# A helical minibinder against a putative pre-16S rRNA nuclease

The chosen site on a putative pre-16S rRNA nuclease from Bacteroidota posed a problem of mixed chemistry. Leucines and isoleucines lay among polar and charged residues, across helices, loops and a short stretch of strand. A binder had to cover the oily side chains without leaving their polar neighbours buried and unpaired. All structures and binding effects described here were computed, and none was measured.

Target sequence: MGCLIGIDYGEKRTGLAHTDPNKIIATGLKSILTKDLIKFLRAYFENVEVEMLIIGKPIQKDGKPSNVEEKIKGFIKKIKINFPEVKIDRYDERYTSKIAKILMNESGIKRKVRRDKGIIDKISATLILQSYLESKKNKL

Starting binder sequence: QSAYEKRKEELIKEIKKKVKDLKKRYSDDKEEIRKAQEEVYDIFYNFELTKEERQELFRLVTILMILMEQ

Backbone model:
């Protein structure tokens, strides 16, 4: 019924993306400090109907969980307590930062802007969310 | 080929050319970039798209989002 939010959770910074209410396409929303994430979401939910959070699963190339995964589990507990109606799903984000950098290079954007970690976080969140949407359309 | 499919193909070709031109010119005109983003979103909303079309259009709008950050 509502939109989806994509989350590229980091220890210090978090990238956010959202969909339209019809869940057709993901767009970048914001890059924020992770300590402000619950506060941001509370304010956002007051004005926007959100059906689900899609939270990246930061798995290393060898298939082992990232050290940040325990902090993500803590965040999920807080969401379930503070916003029990909001659903949560996970999506494998192992390669989204690399894809974001590739797209940054393809864009021809200036090197100074390419180093902006906030831009990379926002793009990575957008990639997580769009890849999730595509995974639901490609049922075998 | 229906008029619907021809229009969709023409719009996709037009936006691909526009994004390529924006990149070549190193445009940092925020209004021009925003208008291009709206054109991509309009295609998503007004047409049924194949997986390949969605992937291409998503790549284009992501490049535009990157250019918007300049």
């Amino acid at each position: 019924m509502g939109c989806l939010i994509g989350i590229d959770y980091g220890e210090k910074r978090t990238g956010l993306a959202h969909t339209d209410p019809n869940k057709i396409i993901a767009t970048g929303l914001k890059s924020i400090l992770t300590k402000d994430l619950i506060k941001f979401l509370r304010a956002y939910f007051e004005n926007v109907e959100v059906e689900m959070l899609i939270i990246g699963k930061p798995i290393q190339k060898d298939g082992k969980p990232s050290n940040v995964e325990e902090k993500i589990k803590g965040f999920i507990k807080k969401i379930k307590i503070n916003f029990p109606e909001v659903k949560i799903d996970r999506y494998d984000e192992r390669y989204t930062s690399k894809i974001a950098k590739i797209l940054m290079n393809e864009s021809g954007i200036k090197r100074k802007v390419r180093r902006d970690k906030g831009i990379i976080d926002k793009i990575s969140a957008t990639l997580i969310l769009q890849s999730y949407l595509e995974s639901k359309k490609n049922k075998l | 080929q229906s008029a619907y499919e021809k229009r969709k193909e023409e719009l996709i070709k037009e936006i691909k050319k526009k994004v390529k031109d924006l990149k070549k010119r190193y445009s940092d005109d925020k209004e021009e970039i925003r208008k291009a983003q709206e054109e991509v979103y309009d295609i998503f909303y007004n047409f049924e798209l194949t997986k390949e079309e969605r992937q291409e259009l998503f790549r284009l709008v992501t490049i535009l989002m990157i250019l918007m950050e300049q």

The 70-residue binder approached mainly through helix 3, with support from helices 1 and 2. Each mutant was built from and compared with the working design, the best one up to that point. Mutation names always refer to the binder.

## Helix 3 and its charged flanks

R54A+F58K+Q70L was predicted to bind much more weakly, and no reliable bound arrangement emerged. On binder helix 3, Arg54 had formed a salt bridge with target Glu134, while Phe58 had covered target Ile25, Thr126, Leu127 and Gln130. The binder's terminal Gln70 had touched target Ile109. Removing an ion pair and placing a charge against hydrophobic residues were both plausible costs.

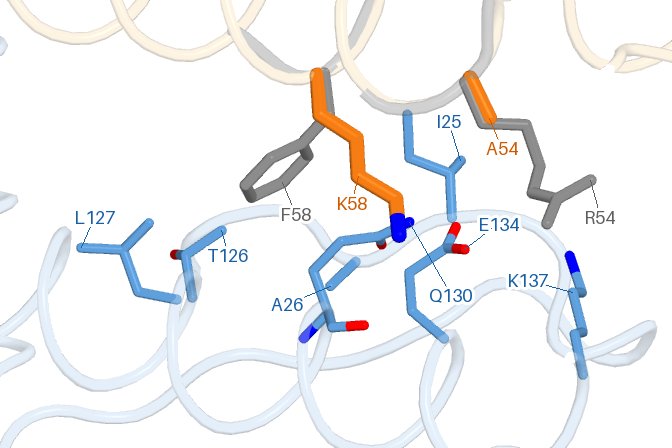
F58K and R54A overlaid on the earlier pose near target Ile25, Leu127 and Glu134, with old side chains gray, new ones orange and target residues blue. Throughout, dashed lines are the polar contacts of just the one model drawn; the description keeps to bonds found in a majority of the models.

The modelled interaction got weaker with Y41R+K51W+E69D. Tyr41, on binder helix 2, had rested against target Ile25 and Thr27, whereas arginine found no lasting partner. On helix 3, Trp51 remained as marginal as the lysine, and Asp69 kept the glutamate's contacts with target Ile119 and Lys122. The lost aromatic packing seemed the likeliest cause.

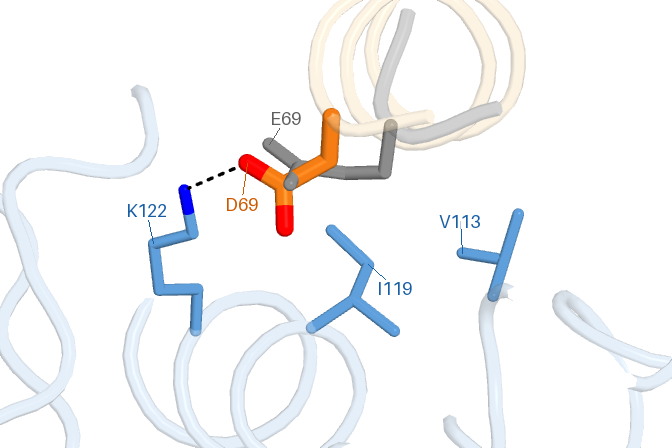
E69D beside target Val113, Ile119 and Lys122.

I63E+E69D+Q70R was expected to hurt considerably. Ile63 on binder helix 3 had leaned on target Ser107, which glutamate only grazed, and Arg70 gave up the contact with target Ile109. Binder Asp69 still paired with target Lys122 but now lay near target Asp116, suggesting repulsion. Binder Thr62 and Ile66 also came away from target Leu103.

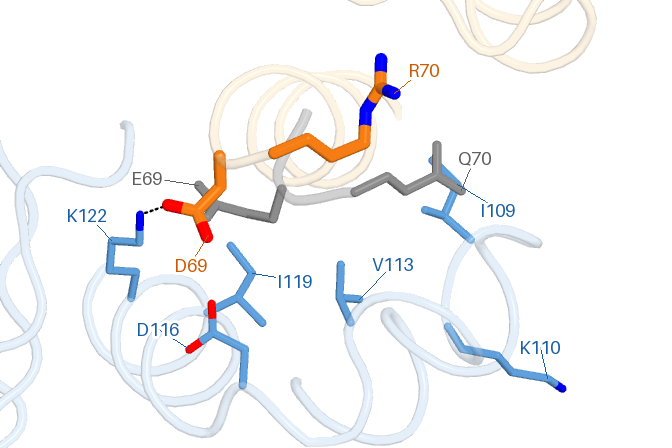
E69D and Q70R near target Ile109, Asp116, Ile119 and Lys122.

F58W+M65I+E69S, all on helix 3, was predicted to be very harmful and could not be placed dependably on the target. Binder Met65 had lain against target Ile123 and Thr126. Branched isoleucine may have fitted poorly there, tryptophan may have crowded the phenylalanine site, and serine could not reproduce the salt bridge to target Lys122.

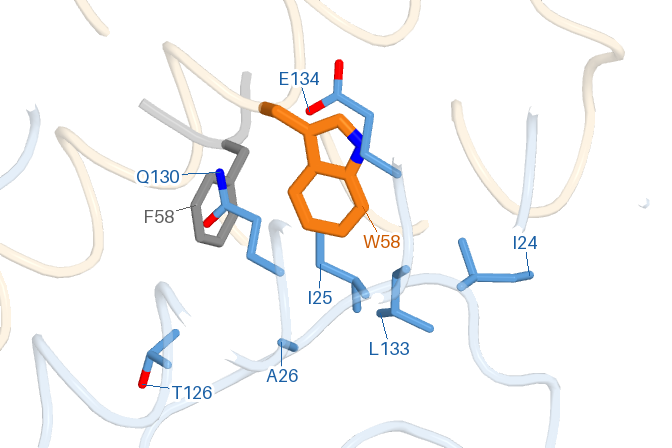
F58W with target Ile25, Thr126, Gln130 and Glu134.

## Helix 2 and the target loops

Y26S+Y45R+E69F was predicted to bind more weakly. In the loop after binder helix 1, Ser26 hydrogen-bonded to the backbone of target Gly108, which tyrosine had only brushed. On helix 2, however, Arg45 largely lost the tyrosine's packing against target Asp20 and Ile24. Binder Phe69 touched target Ile119 and Lys122 but could not form an ion pair, so the new hydrogen bond apparently failed to offset the losses.

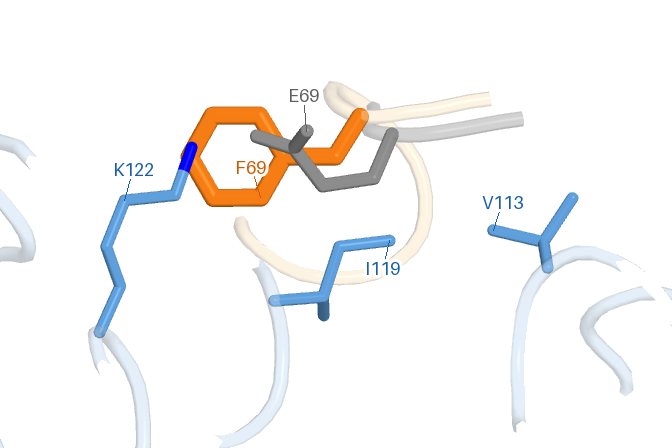
E69F beside target Val113, Ile119 and Lys122.

With F44W+Y45F+R59P, the modelled interaction got far weaker and the binder's position became uncertain. Binder Phe44 and Tyr45 had both covered target Ile24, with Phe44 also reaching target Ile25. Binder Arg59 had lain against target Leu103. Proline lacks the backbone NH that a helix needs, so it may have distorted helix 3, although the aromatic swaps could also have contributed.

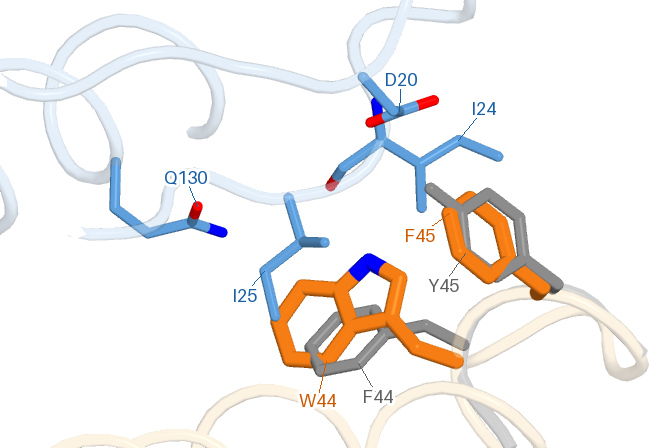
F44W and Y45F overlaid on the earlier pose near target Asp20, Ile24 and Ile25.

## Helix 3 across the target's helices and strand

R54H+M65L+L67A was expected to hurt badly, and it yielded no trustworthy complex. Histidine, short and mostly neutral, was a poor substitute for the arginine paired with target Glu134. Leucine changed the shape presented to target Ile123 and Thr126, and alanine shortened binder Leu67, which had met target Ser107. These possible costs could not be separated.

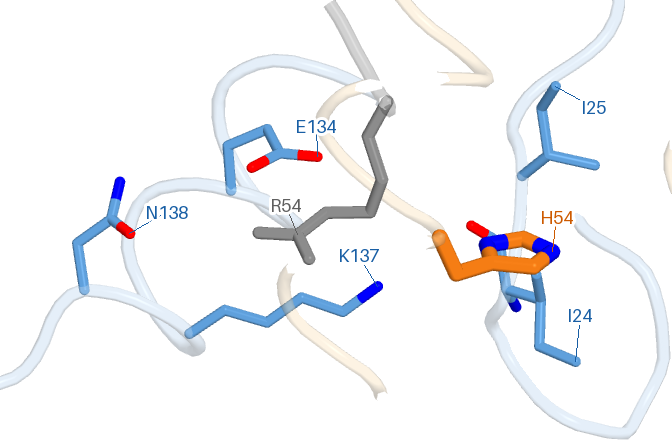
R54H overlaid on the earlier pose near target Glu134, Lys137 and Asn138.

Much weaker binding was predicted for K23R+I66T+L67Q, whose placement was likewise unresolved. Lys23 on binder helix 1 had hydrogen-bonded to the backbone of target Glu106. Ile66 on helix 3 had nestled among target Leu103, Met104, Ser107, Ile109 and Ile123. Making both Ile66 and its neighbour Leu67 polar probably suited this largely hydrophobic patch poorly.

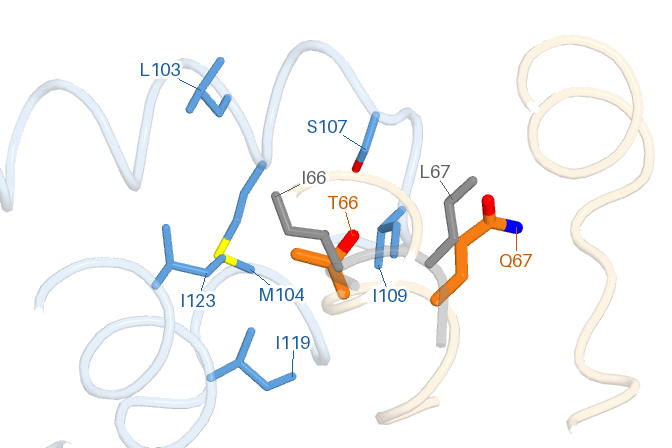
I66T and L67Q with target Leu103, Met104, Ser107, Ile109 and Ile123.

Y45K+Q55D+M65Q was predicted to be harmless but no real gain, and was not kept. Binder Lys45 retained target Ile24 and lost target Asp20, which binder Tyr41 now hydrogen-bonded. Position 55 on helix 3 had no steady partner in either form. Binder Gln65 kept target Ile123 and traded target Thr126 for Thr27 on the strand.

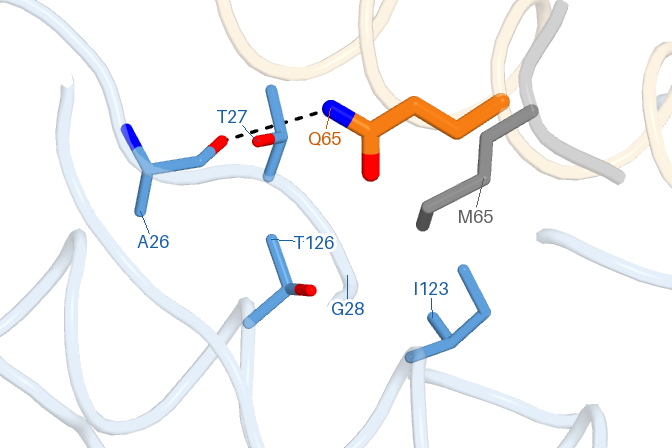
M65Q among target Ala26, Thr27, Gly28, Ile123 and Thr126.

F58Y+I63V+E69K was predicted to be strongly harmful, leaving no credible bound model. The added hydroxyl at binder position 58 and the smaller side chain facing target Ser107 were modest changes. The charge reversal seemed more serious, since it put a lysine where glutamate had paired with target Lys122.

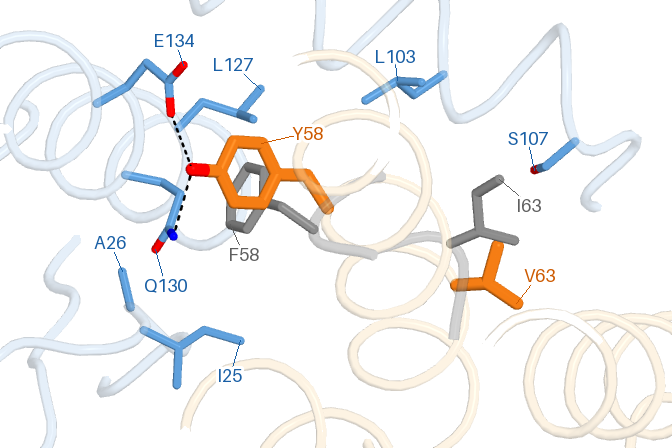
F58Y and I63V with target Ile25, Leu103, Ser107, Gln130 and Glu134.

F44L+V61S+M65Q was predicted to bind more tightly and became the working design. Binder Leu44 preserved the phenylalanine's packing on target Ile24 and Ile25, and Ser61 on helix 3 skimmed target Ile25 as valine had. Binder Gln65 left the methionine's partners, lay against target Thr27 and hydrogen-bonded to the backbone of target Ala26 and Gly28. Binder Phe58 meanwhile lost target Thr126 and Leu127.

A glutamine amide both donates and accepts hydrogen bonds, which suits exposed strand backbone. Yet M65Q had not made these bonds in the earlier, neutral mutant, so any benefit probably depended on its neighbours.

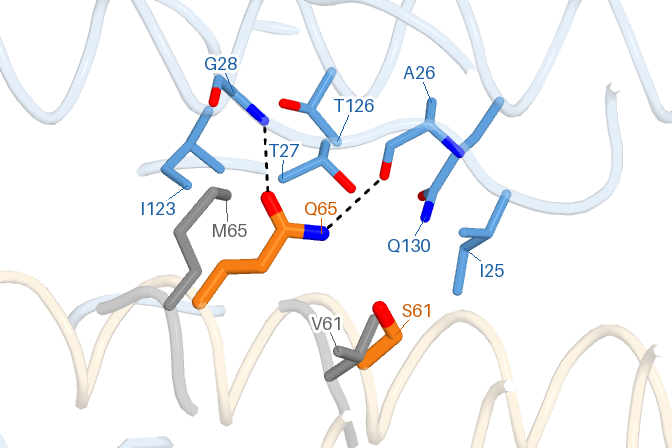
M65Q and V61S with target Ile25, Ala26, Thr27 and Gly28.

## The hydrophobic centre and its rim

L44Y+I63P+Q70K was expected to hurt severely. Binder Tyr44 still covered target Ile24 and Ile25, and Pro63 still met target Ser107, but Lys70 let go of target Ile109. Binder Tyr41 and Ile66 lost target Ile25 and Ser107, respectively. These shifts hardly explained so large a drop, and proline strain within helix 3 may have added to it.

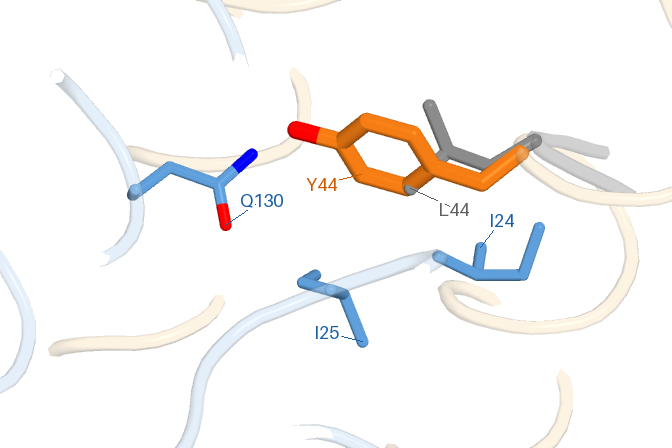
L44Y beside target Ile24, Ile25 and Gln130.

The modelled interaction got stronger with Y45K+E56D+T62I, which was carried forward as the working design. Binder Lys45 touched target Ile24 as tyrosine had, and position 56 on helix 3 stayed off the interface. Further along that helix, Thr62 had contacted only target Leu103, whereas isoleucine also reached target Thr126 and Leu127. Replacing a hydroxyl with hydrocarbon plausibly covered the surface that binder Phe58 had vacated, although T62I was never tested alone.

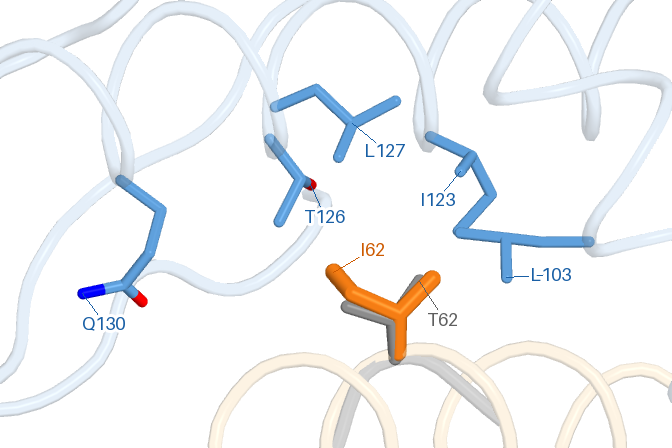
T62I among target Leu103, Ile123, Thr126 and Leu127.

K23L+I66V+Q70N left predicted binding about unchanged and was set aside. Binder Leu23 exchanged the backbone hydrogen bond to target Glu106 for packing on target Ile109. Binder Val66 kept target Ile109 and Ile123, lost target Leu103, Met104 and Ser107, and gained target Lys112. Binder Asn70 left Ile109 to hydrogen-bond with that same lysine. The new contacts apparently balanced the old.

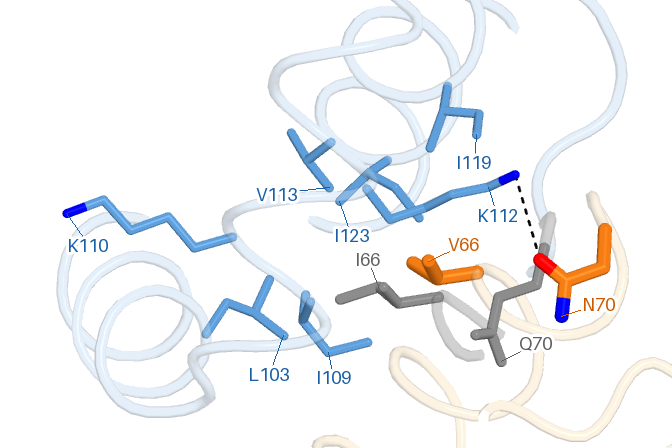
I66V and Q70N near target Leu103, Ile109, Lys112 and Ile123.

K45H+F58Y+R59E was expected neither to help nor to hurt, and was not adopted. Binder His45 stayed on target Ile24. Binder Tyr58 kept the ring's contacts with target Ile25, Gln130 and Glu134 and added a hydrogen bond to Glu134. Binder Glu59 lost the arginine's packing on target Leu103 and its salt bridge to target Glu106. The binder also shifted, moving its Ile62 from target Leu103 to Ile102, which may have helped it accommodate these changes.

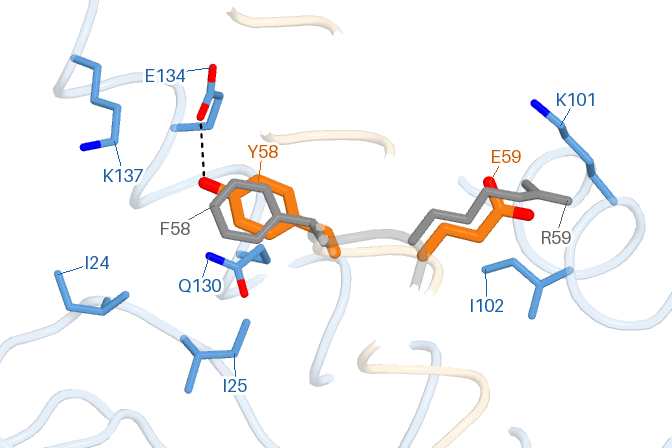
F58Y and R59E with target Ile25, Lys101, Ile102, Gln130 and Glu134.

## Polar contacts and the binder loop

R54E+F58E+Q65L was predicted to bind far more weakly. Binder Glu54 swapped the salt bridge with target Glu134 for one with target Lys137. Binder Glu58 hydrogen-bonded to target Gln130 but brought negative charge close to target Glu134. Binder Leu65 packed against target Gly28 and Ile123 and could not replace the glutamine's backbone hydrogen bonds. Repulsion and lost strand bonding probably outweighed the new pairings.

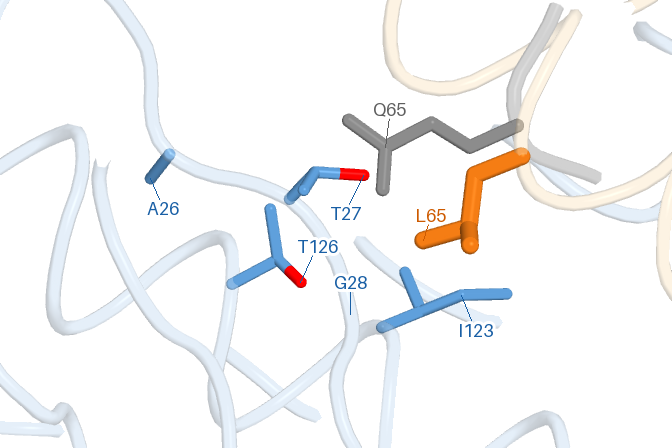
Q65L among target Ala26, Thr27, Gly28 and Ile123.

Y41H+R54H+E69K was predicted to do substantial harm. Binder Tyr41 had by then hydrogen-bonded to target Asp20 and Asn22 and covered target Ile24 and Ile25, while histidine made only glancing contact. Binder His54 abandoned target Glu134 for the backbone of target Ile24, and binder Lys69 faced the like charge of target Lys122. Binder Leu44 and Lys45 also lost target Ile24, suggesting that helix 2 had loosened.

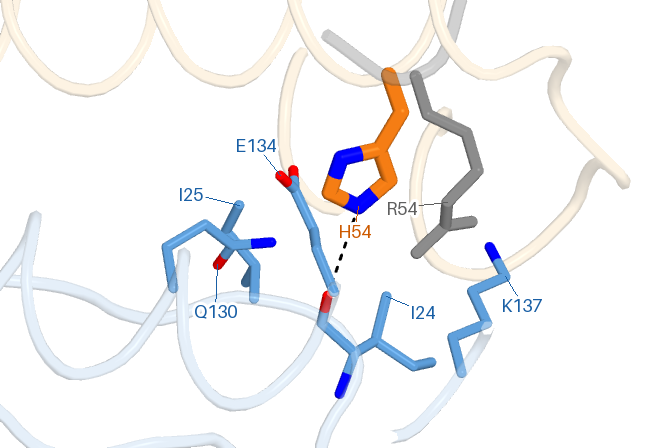
R54H with target Ile24, Ile25, Glu134 and Lys137.

The modelled interaction became much weaker with K45T+Q65N+E69V. Binder Thr45 maintained contact with target Ile24. Binder Asn65, a methylene shorter than glutamine, bonded to the backbone of target Gly28 but no longer to Ala26. Binder Val69 lost the salt bridge and scarcely reached target Ile119 or Lys122. Nearby packing on target Leu103 and Ser107 thinned too, suggesting that the longer polar side chains had helped seat helix 3.

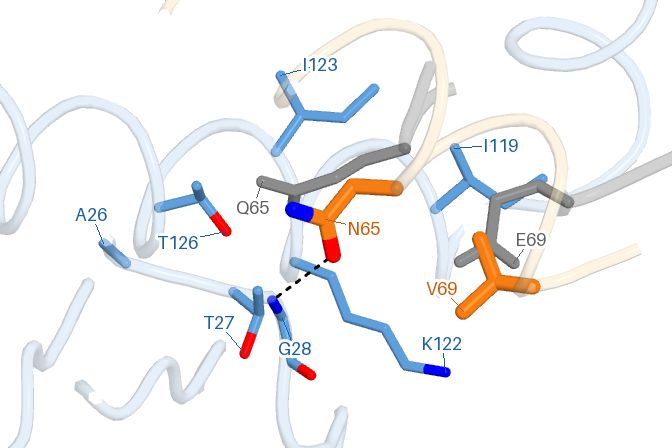
Q65N and E69V with target Ala26, Gly28, Ile119 and Lys122.

Y26R+D28L+I63S was predicted to be essentially neutral, so the working design stood. In the binder loop, Tyr26 had rested on target Gly108 and Asp28 had grazed target Lys110. Neither replacement held a steady contact, and binder Ser63 lost target Ser107. These contacts therefore appeared dispensable.

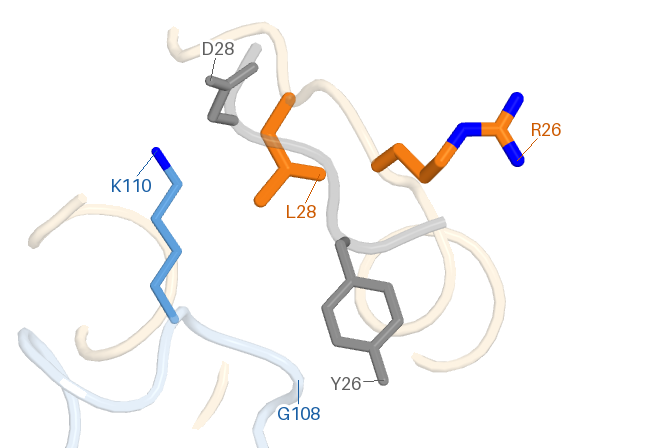
Y26R and D28L near target Gly108 and Lys110.

## The complex and the preferences of the site

The best design overall combined F44L+V61S+M65Q with Y45K+E56D+T62I. It was predicted to bind much more tightly than the starting binder, and its interface was modelled with confidence.

Final binder sequence: QSAYEKRKEELIKEIKKKVKDLKKRYSDDKEEIRKAQEEVYDILKNFELTKEERQDLFRLSIILQILMEQ

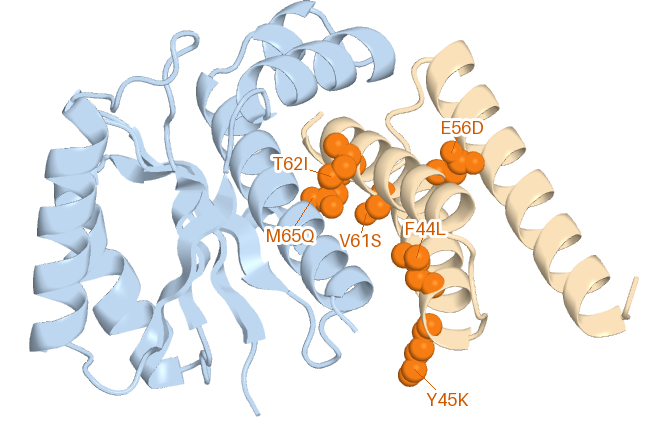
The whole final complex, with the target pale blue, the binder pale orange and side chains that differ from the start as orange spheres.

The predictions favored a hydrophobic centre on helix 3 with polar anchors around it, though mutations always came in groups and individual roles remained inferences. Isoleucine at binder position 62 suited target Leu103, Thr126 and Leu127. Position 66 called for an aliphatic side chain, isoleucine or possibly valine, against target Ile109 and Ile123. Position 58 accommodated phenylalanine or, in one setting, tyrosine over target Ile25 and Gln130.

Among the anchors, the models preferred glutamine at binder position 65 for the backbone of target Ala26 and Gly28, arginine at 54 for target Glu134, and glutamate at 69 for target Lys122. On helix 2, they favored tyrosine at 41 for target Asp20 and Asn22, with leucine at 44 covering target Ile24. Every mutant that altered binder position 41, 54 or 69 was predicted to bind more weakly, whereas positions 26, 28, 45 and 63 tolerated some change.

The predictions argued against proline within helix 3, charge at binder position 58, a polar residue at 66, positive charge facing target Lys122, and shortening the side chains that reached the strand and the salt-bridge partners.